# Designing a minibinder for a putative bacterial endonuclease

A lone histidine stands out at this binding site, set in a loop beside a phenylalanine, a valine and a glycine. The target is a putative restriction endonuclease domain-containing protein from bacteria, and the binder is a helical miniprotein of 68 residues.

Target sequence: MAAPQRLLTGAFTVETYHRLGELGVFHEDDRVELINGQVVPLTPIGDAHAACVQRLSTYLGQRMQLPVFVSTQNPVVLDPRWEPQPDIAVARREAGLAGHWRVTARDVLLIIEVADSSLPYDRDVKIPQYAESGIPEAWLVDVNAERISVYRDPGPQGYRKVAEFSRGETLRPMRLPATEITTEEILG

Starting binder: MDPETEEILQEAFEKKRQAKNLDERLKVLKRYLKRFKKMYKENPSEDIEEAILLVKFQIDIVEAMKAQ

Predicted starting complex, target first:
Amino acid sequence: MAAPQRLLTGAFTVETYHRLGELGVFHEDDRVELINGQVVPLTPIGDAHAACVQRLSTYLGQRMQLPVFVSTQNPVVLDPRWEPQPDIAVARREAGLAGHWRVTARDVLLIIEVADSSLPYDRDVKIPQYAESGIPEAWLVDVNAERISVYRDPGPQGYRKVAEFSRGETLRPMRLPATEITTEEILG
Amino acid sequence: MDPETEEILQEAFEKKRQAKNLDERLKVLKRYLKRFKKMYKENPSEDIEEAILLVKFQIDIVEAMKAQ
């Protein structure tokens, strides 16, 4: 099943989605996100996916200094109808980690999605949405093909630039050019 | 939402939380959906209609998770 199932007939905003949580609608093990006004389940996490996310979180986390930080599998508010939970978001926030807050599109320098079974959904639904929301750079890590697609130059019709990386290469986030991570570090 | 509808909805949420697996959670939700539909037939209201939509939404989530 490549596309998410429609879970509800109406469209939700982030505000109404959060109100559902306050009302007790979501079970504690409901792993969901808000995509284009629809609440959709997150893809189950397998071992390869989890290991990749851990490597990314650890290595990128070690290479960031506040006010730049790594957010792992936390919600990002992109617009009134989009609140995904990307595997990694690299963000800049002047207040750092203080207080209670959510990452918003303005904060984000890079989003990374790790795909095992979710490749069509991530590529065909989430990546285009990140571009529409103005996220400057997105990476799609295909753990099965061992290939990393880097998307840049966002616009309303998607990202205008796509490059692919494989083992033996080094990636540098566009907005953090002093930061490096190798494909070996990502893919394991 | 009116107090009676809200009380039954919160009861449904609590019994859903007590369910030990997805199949039992689905059974609970379908039971309350049937109850709210009966209430609506007897006394249509926007509050009961909203409760029906909320329970259907939860059923859709459970069914989507089971399909994974």
């Amino acid at each position: 099943m490549a596309a998410p199932q429609r879970l509800l007939t109406g469209a939700f905003t982030v505000e109404t989605y959060h109100r559902l949580g306050e009302l007790g609608v979501f079970h504690e093990d409901d792993r969901v996100e808000l995509i284009n006004g629809q609440v959709v389940p997150l893809t189950p996490i397998g071992d390869a996916h989890a290991a990749c996310v851990q490597r990314l979180s650890t290595y990128l986390g070690q290479r960031m200094q506040l006010p730049v930080f790594v957010s792992t599998q936390n919600p990002v508010v992109l617009d009134p109808r989009w609140e995904p939970q990307p595997d990694i978001a690299v963000a800049r926030r002047e207040a750092g980690l203080a207080g209670h807050w959510r990452v918003t599109a303005r904060d984000v320098l890079l989003i990374i999605e790790v795909a095992d079974s979710s490749l069509p959904y991530d590529r065909d639904v989430k990546i285009p949405q990140y571009a529409e929301s103005g996220i400057p750079e997105a990476w799609l890590v295909d753990v099965n093909a061992e290939r990393i697609s880097v998307y840049r130059d966002p616009g309303p019709q998607g990202y205008r630039k796509v490059a692919e990386f494989s083992r033996g290469e080094t990636l540098r986030p566009m907005r953090l050019p002093a930061t490096e991570i190798t494909t070996e570090e990502i893919l394991g | 939402m009116d107090p009676e509808t809200e009380e039954i909805l919160q009861e449904a949420f609590e019994k859903k939380r007590q369910a030990k697996n997805l199949d039992e959670r689905l059974k609970v939700l379908k039971r309350y959906l049937k109850r709210f539909k009966k209430m609506y037939k007897e006394n249509p209201s926007e509050d009961i209609e909203e409760a029906i939509l909320l329970v259907k939404f939860q059923i859709d989530i459970v069914e989507a998770m089971k399909a994974q």

Every structure and every verdict on binding here comes from computation, not experiment. Each mutant is made from, and compared with, the best design so far, called the template. The first template is the starting binder, which has no reliably predicted position on the target.

## 1. K16R/L53F

What happens when K16R in helix 1 is paired with L53F in helix 3?

Predicted affinity rises, and both edits enter the template. The binder now has a defined position, with its R16 hydrogen bonding to the backbone of target G24 and V25 and resting against H27. Binder F53 lies across target L7, L8, T9, G10 and F12. Arginine offers more hydrogen bond donors than lysine, and phenylalanine a broader nonpolar face than leucine, so either edit, or both, could be responsible.

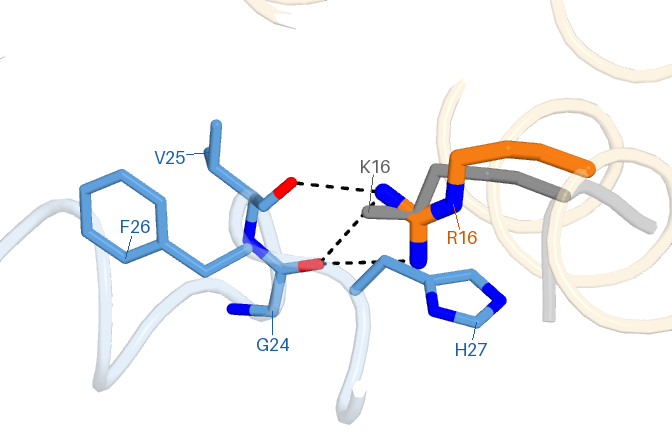
K16R near target G24, V25, F26 and H27, with the old side chain gray, the new one orange and target residues blue. Dashes in these pictures mark polar contacts in a single prediction; the description keeps to bonds found in a majority of the models.

## 2. A12Q

Does A12Q, a longer and polar side chain in helix 1, make a difference?

The mutant scores far above the template and replaces it. Neither alanine nor glutamine holds a lasting contact with the target here. Elsewhere, binder E50 loses a hydrogen bond to the backbone of target L7, and binder F53 no longer touches target T9. These contacts do not explain the gain.

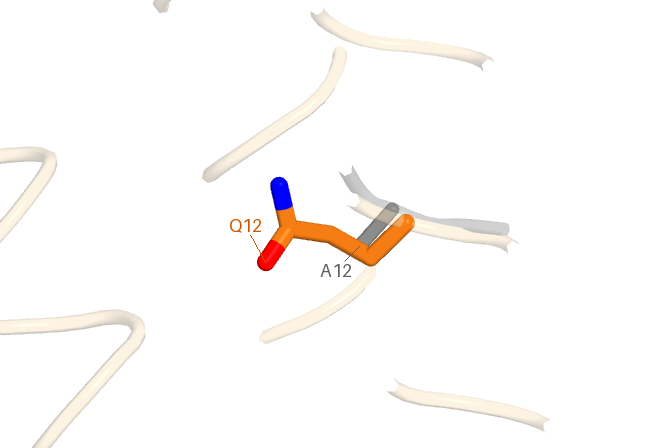
A12Q, with no target residue close enough to be drawn.

## 3. F13I/R17L

How does helix 1 take the pair F13I/R17L?

Predicted affinity falls sharply. In the template, binder F13 sits against target G24 and V25, while binder R17 only grazes target H27. The mutant cannot be placed on the target with confidence. Isoleucine may cover the loop less well than a flat ring, but this pair cannot separate that effect from the loss of arginine.

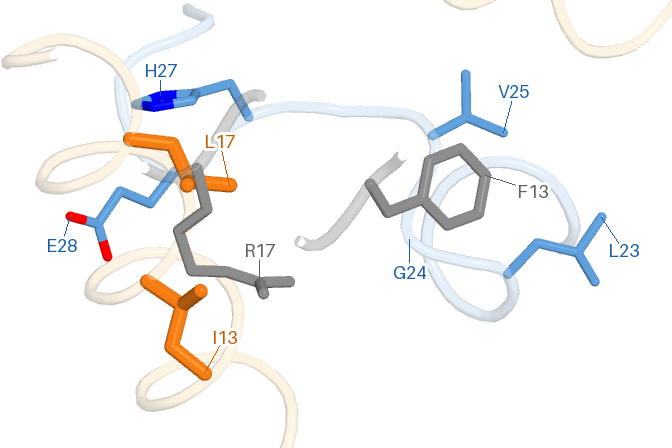
F13I/R17L laid onto the template's pose, near target L23, G24, V25, H27 and E28.

## 4. F53M

Can methionine stand in for phenylalanine, as in F53M?

No, this mutant scores far below the template. The binder's F53 ring nestles against target L7, L8 and F12, and with methionine no dependable binding mode emerges. Both side chains are nonpolar, which suggests that this patch also needs the breadth and rigidity of a ring.

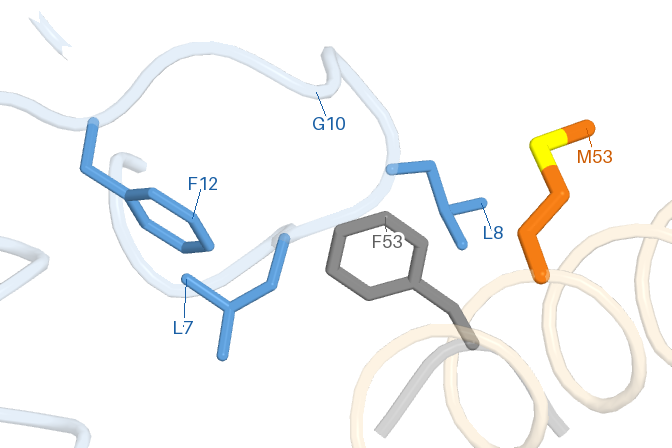
F53M overlaid on the template's pose, beside target L7, L8, G10 and F12.

## 5. R16Y/L54E

What comes of combining R16Y with L54E?

Predicted affinity falls a long way. Binder R16 bonds to the backbone of target G24 and V25, and binder L54 touches V25, whereas the mutant's placement is uncertain. Tyrosine cannot reproduce arginine's set of donors, and glutamate would put a charge beside a nonpolar valine. Either could do the damage.

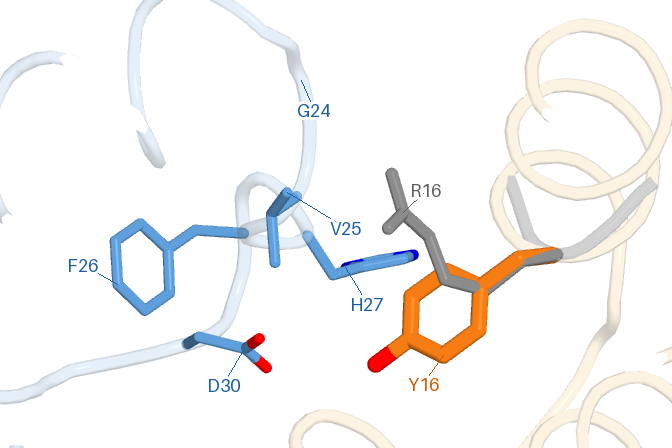
R16Y on the template's pose, with target G24, V25, F26, H27 and D30.

## 6. R17L

What does R17L do on its own?

It scores far below the template. Although binder R17 merely brushes target H27, leucine leaves the binder without a settled position. So faint a contact does not account for so large a loss. The edit is enough to explain the result of mutant 3, which leaves the effect of F13I unknown.

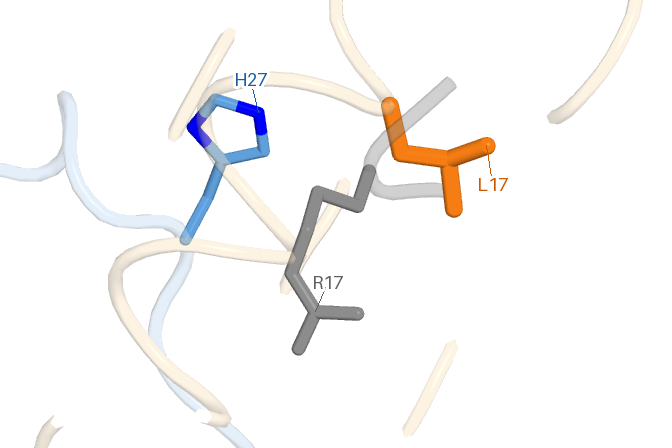
R17L superimposed on the template's pose, next to target H27.

## 7. E46D

Does shortening an acidic side chain in helix 3 with E46D matter?

Predicted affinity stays about level, and the template keeps its glutamate. Neither residue engages the target steadily at this stage, so an edit that preserves the charge plausibly has little to disturb.

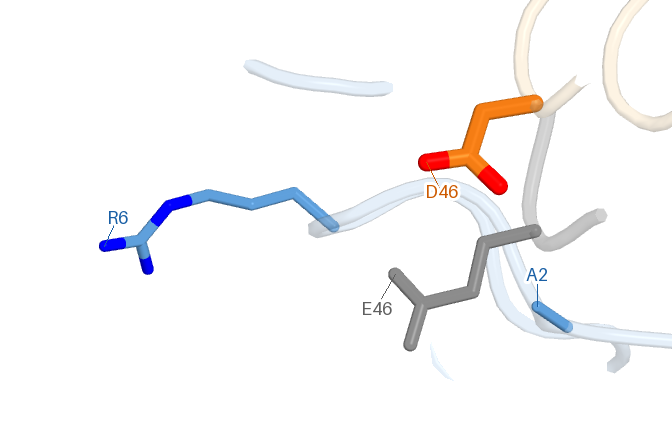
E46D, with target A2 and R6.

## 8. F57I/I61R

How does F57I/I61R, further along helix 3, compare?

It lands far below the template. Binder F57 fits into a nonpolar cluster of target F12, L20, V25, F26 and V39, while binder I61 just reaches target D30. No convincing complex is predicted for the mutant. Isoleucine may underfill the cluster, and arginine may sit poorly at its edge despite the nearby aspartate, but neither edit is tested alone.

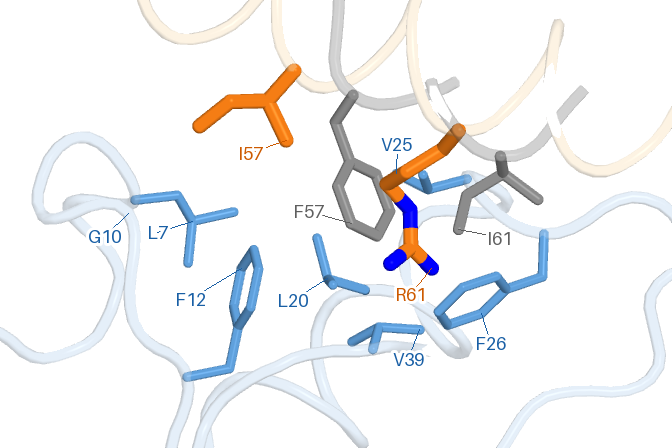
F57I/I61R laid onto the template's pose, with target residues including F12, L20, V25, F26 and V39.

## 9. E46Q/F57H

What if E46Q removes a charge while F57H brings in a different ring?

Predicted affinity falls steeply. Binder E46 has no steady partner in this template, whereas F57 is surrounded by nonpolar target side chains, and the mutant no longer docks reliably. Histidine, smaller and more polar than phenylalanine, is the likelier cause, though E46Q cannot be cleared.

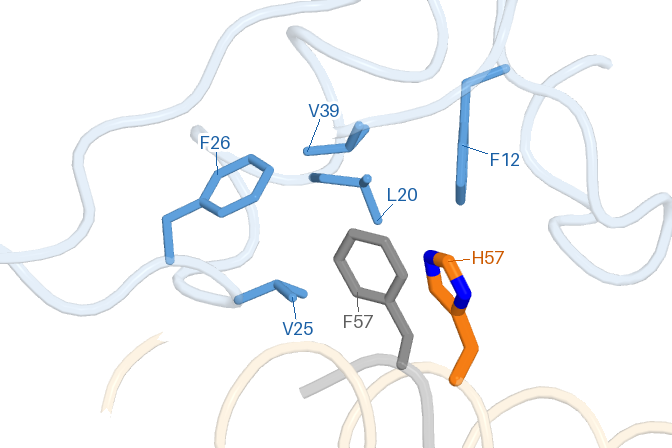
F57H on the template's pose, among target F12, L20, V25, F26 and V39.

## 10. R16T

Where does R16T, a short polar replacement, leave the design?

It scores below the template. Binder R16 hydrogen bonds to the backbone of target G24 and V25 and leans on H27, while threonine keeps only a glancing contact with H27. Threonine can donate a hydrogen bond too, but it is probably too short to reach that backbone.

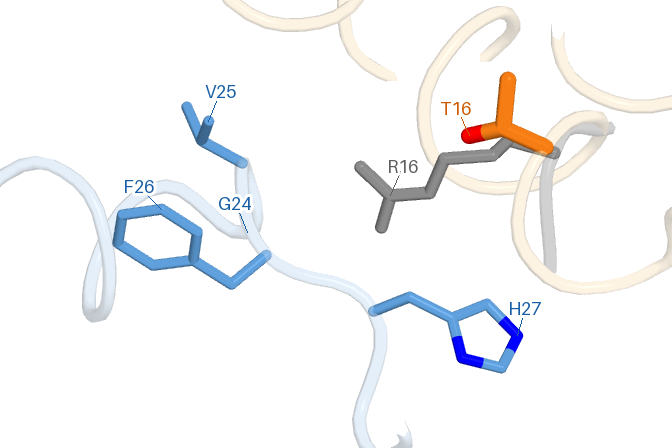
R16T, facing target G24, V25, F26 and H27.

## 11. F13W/L54A

What follows when F13W enlarges one side chain and L54A trims another?

A large fall in predicted affinity follows. Binder F13 and L54 both touch target V25 in the template, with F13 also covering G24, and the mutant finds no clear position. Tryptophan might crowd the loop, and alanine might leave a gap. Their shares of the loss are unknown.

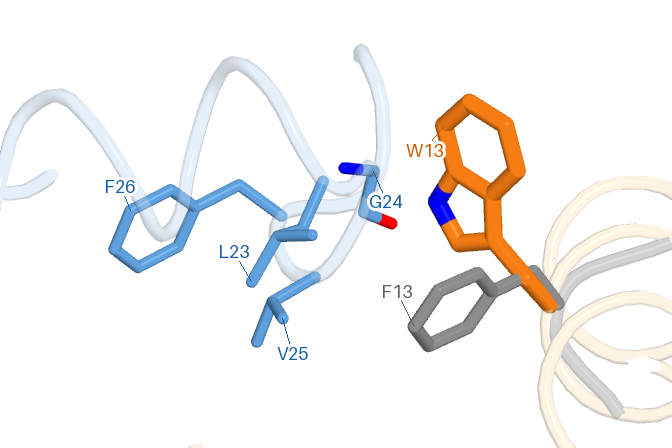
F13W overlaid on the template's pose, near target L23, G24, V25 and F26.

## 12. I61L

Does moving a side chain's branch point, as I61L does, change anything?

Yes, predicted affinity rises, and the edit joins the template. Where binder I61 only skims target D30, L61 settles against target F26, V32 and P41. Binder Q68 also gains a contact with P41. Leucine and isoleucine are the same size, so shape is the likely reason: branching farther from the backbone seems to suit this nonpolar patch.

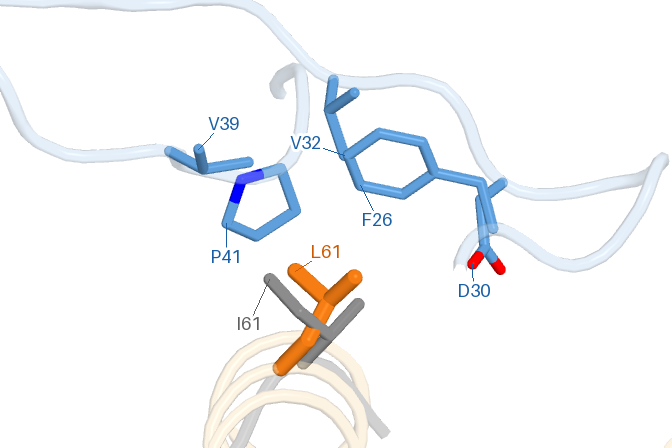
I61L, with target F26, D30, V32, V39 and P41.

## 13. E49M/E50N

How does the binder fare when E49M/E50N replaces neighboring glutamates in helix 3?

It scores far below the template. Binder E49 has no lasting target contact, and E50 lightly touches target R6 and L7, yet the mutant's position becomes unreliable. Removing negative charge near R6 may weaken a longer-range attraction, but direct contacts explain little here.

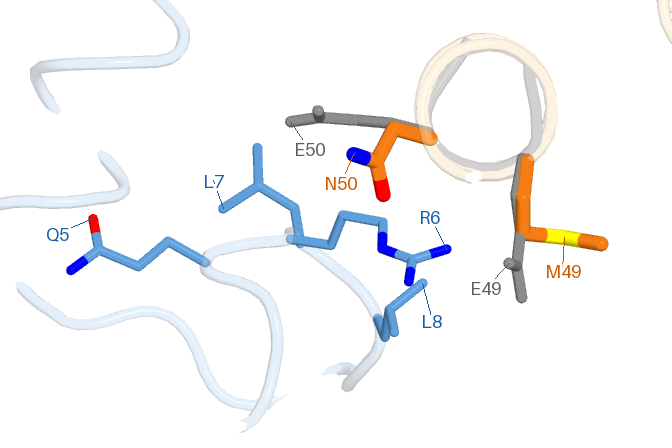
E49M/E50N laid onto the template's pose, alongside target Q5, R6, L7 and L8.

## 14. R16W

What does the large aromatic ring of R16W bring?

Predicted affinity falls heavily. Binder W16 lies against target V25, F26 and H27 but lacks arginine's hydrogen bonds to the backbone of G24 and V25. Binder Q58 picks up a bond to the V25 backbone, apparently without making up the difference. Together with R16T, this suggests that the position needs both reach and well-placed donors.

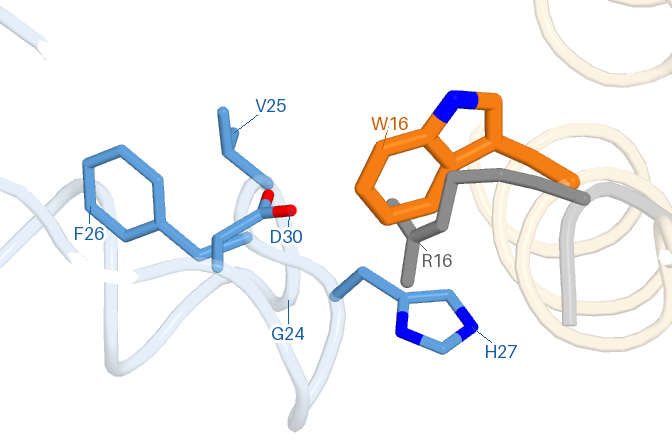
R16W, beside target G24, V25, F26, H27 and D30.

## 15. R17T

Is a small polar side chain, through R17T, accepted in helix 1?

No, the mutant scores far below the template. Binder R17 still makes only marginal contact with target H27, yet threonine, like leucine, leaves no trustworthy pose. Arginine's charge or its role within the binder may matter, but the interface contacts give no answer.

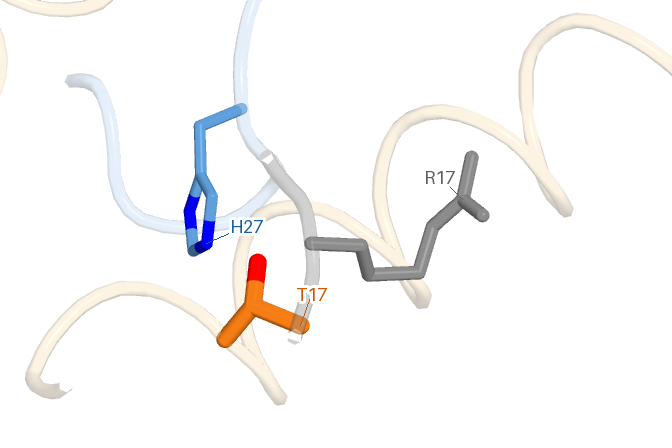
R17T on the template's pose, near target H27.

## 16. R25D/F57Y

What is the effect of R25D in helix 2 together with F57Y?

Predicted affinity falls by a wide margin. Binder R25 rests on target H27 and forms a salt bridge with target D30, while binder F57 occupies the nonpolar cluster. The mutant has no well-defined placement. Aspartate could repel D30, and tyrosine could bury a hydroxyl without a partner, so the blame cannot be assigned.

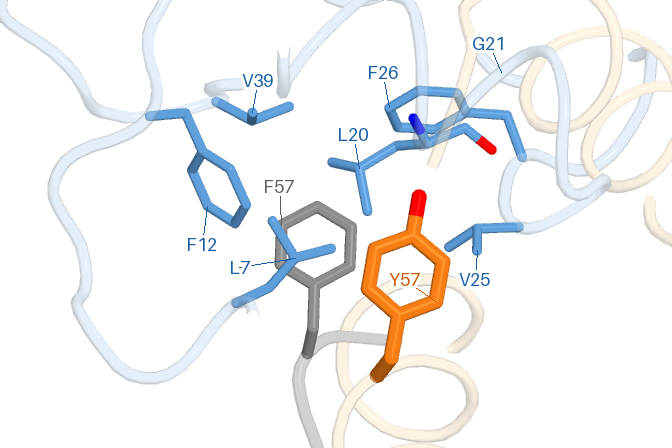
F57Y superimposed on the template's pose, with target residues including F12, L20, V25, F26 and V39.

## 17. E50K

How does the charge reversal E50K turn out?

It scores far below the template. Binder E50 is barely in contact with target R6 and L7, and lysine holds on to neither. Two other contacts also vanish: the salt bridge that binder E46 makes with R6 in the current template, and the packing of binder F53 against L7. A positive charge near R6 may push this stretch of the target away.

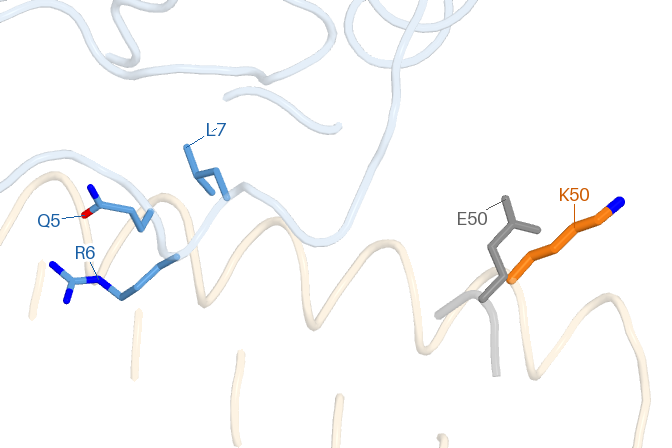
E50K, with target Q5, R6 and L7.

## 18. R25H

Can histidine take arginine's place in R25H?

No, predicted affinity falls greatly. Binder R25 lies against target H27 and pairs with target D30, whereas the mutant cannot be positioned with any certainty. Histidine is shorter and mostly uncharged at neutral pH, so it probably cannot sustain the salt bridge. Position 25 thus matters even with F57 intact.

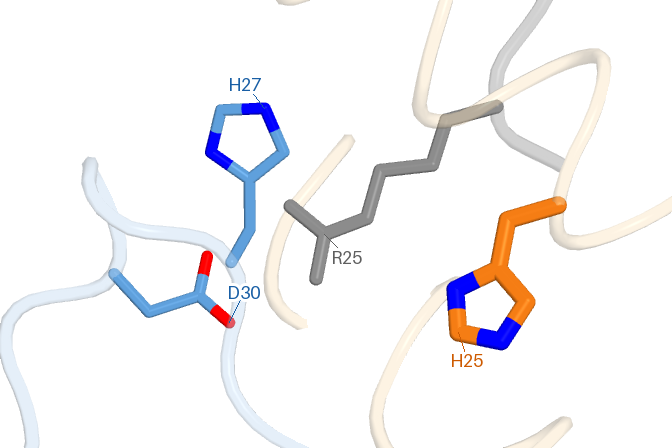
R25H laid onto the template's pose, next to target H27 and D30.

## What does this target want from a binder?

The best design carries A12Q/K16R/L53F/I61L. Its predicted affinity is far above that of the starting binder, and its interface is modelled with confidence.

Final binder: MDPETEEILQEQFEKRRQAKNLDERLKVLKRYLKRFKKMYKENPSEDIEEAIFLVKFQIDLVEAMKAQ

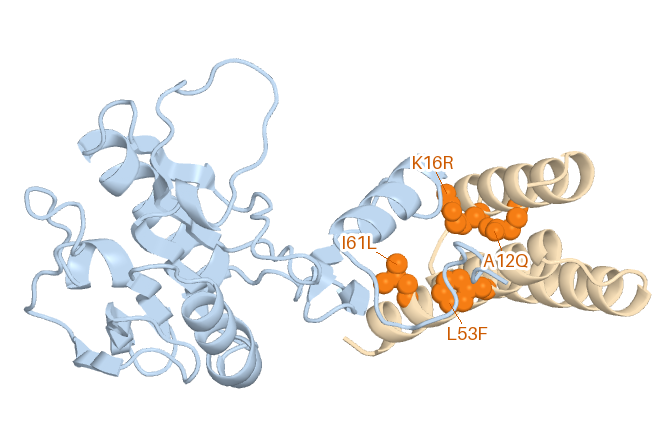
The whole final complex, with the target pale blue, the binder pale orange and the side chains that differ from the start as orange spheres.

The predictions favor a nonpolar ridge along binder helix 3. F53 covers target L7, L8 and F12, F57 sits among target F12, L20, V25, F26 and V39, and L61 meets target F26, V32 and P41. Phenylalanine outperforms methionine at 53, and leucine outperforms isoleucine at 61. Binder F13 and Q58 flank target V25, and binder L54 now touches target L7. Keeping F13, L54 and F57 looks prudent, although their replacements are only tested in pairs. At the binder's end, A64, M65 and Q68 gather around target P41, with Q68 also touching P44 and bonding to the backbone of L42.

Around this ridge, the predictions favor long, charged side chains. Binder R16 donates hydrogen bonds to the backbone of target G24 and V25, binder R25 pairs with target D30, and binder E46 pairs with target R6, with E50 close by. Binder Q12 and R17 are also strongly preferred, for reasons their contacts do not reveal. The edits to avoid are those that replace the arginines at 16, 17 or 25, put a positive charge at 50, or give up the ring at 53, and probably those that shrink F57 or make it more polar.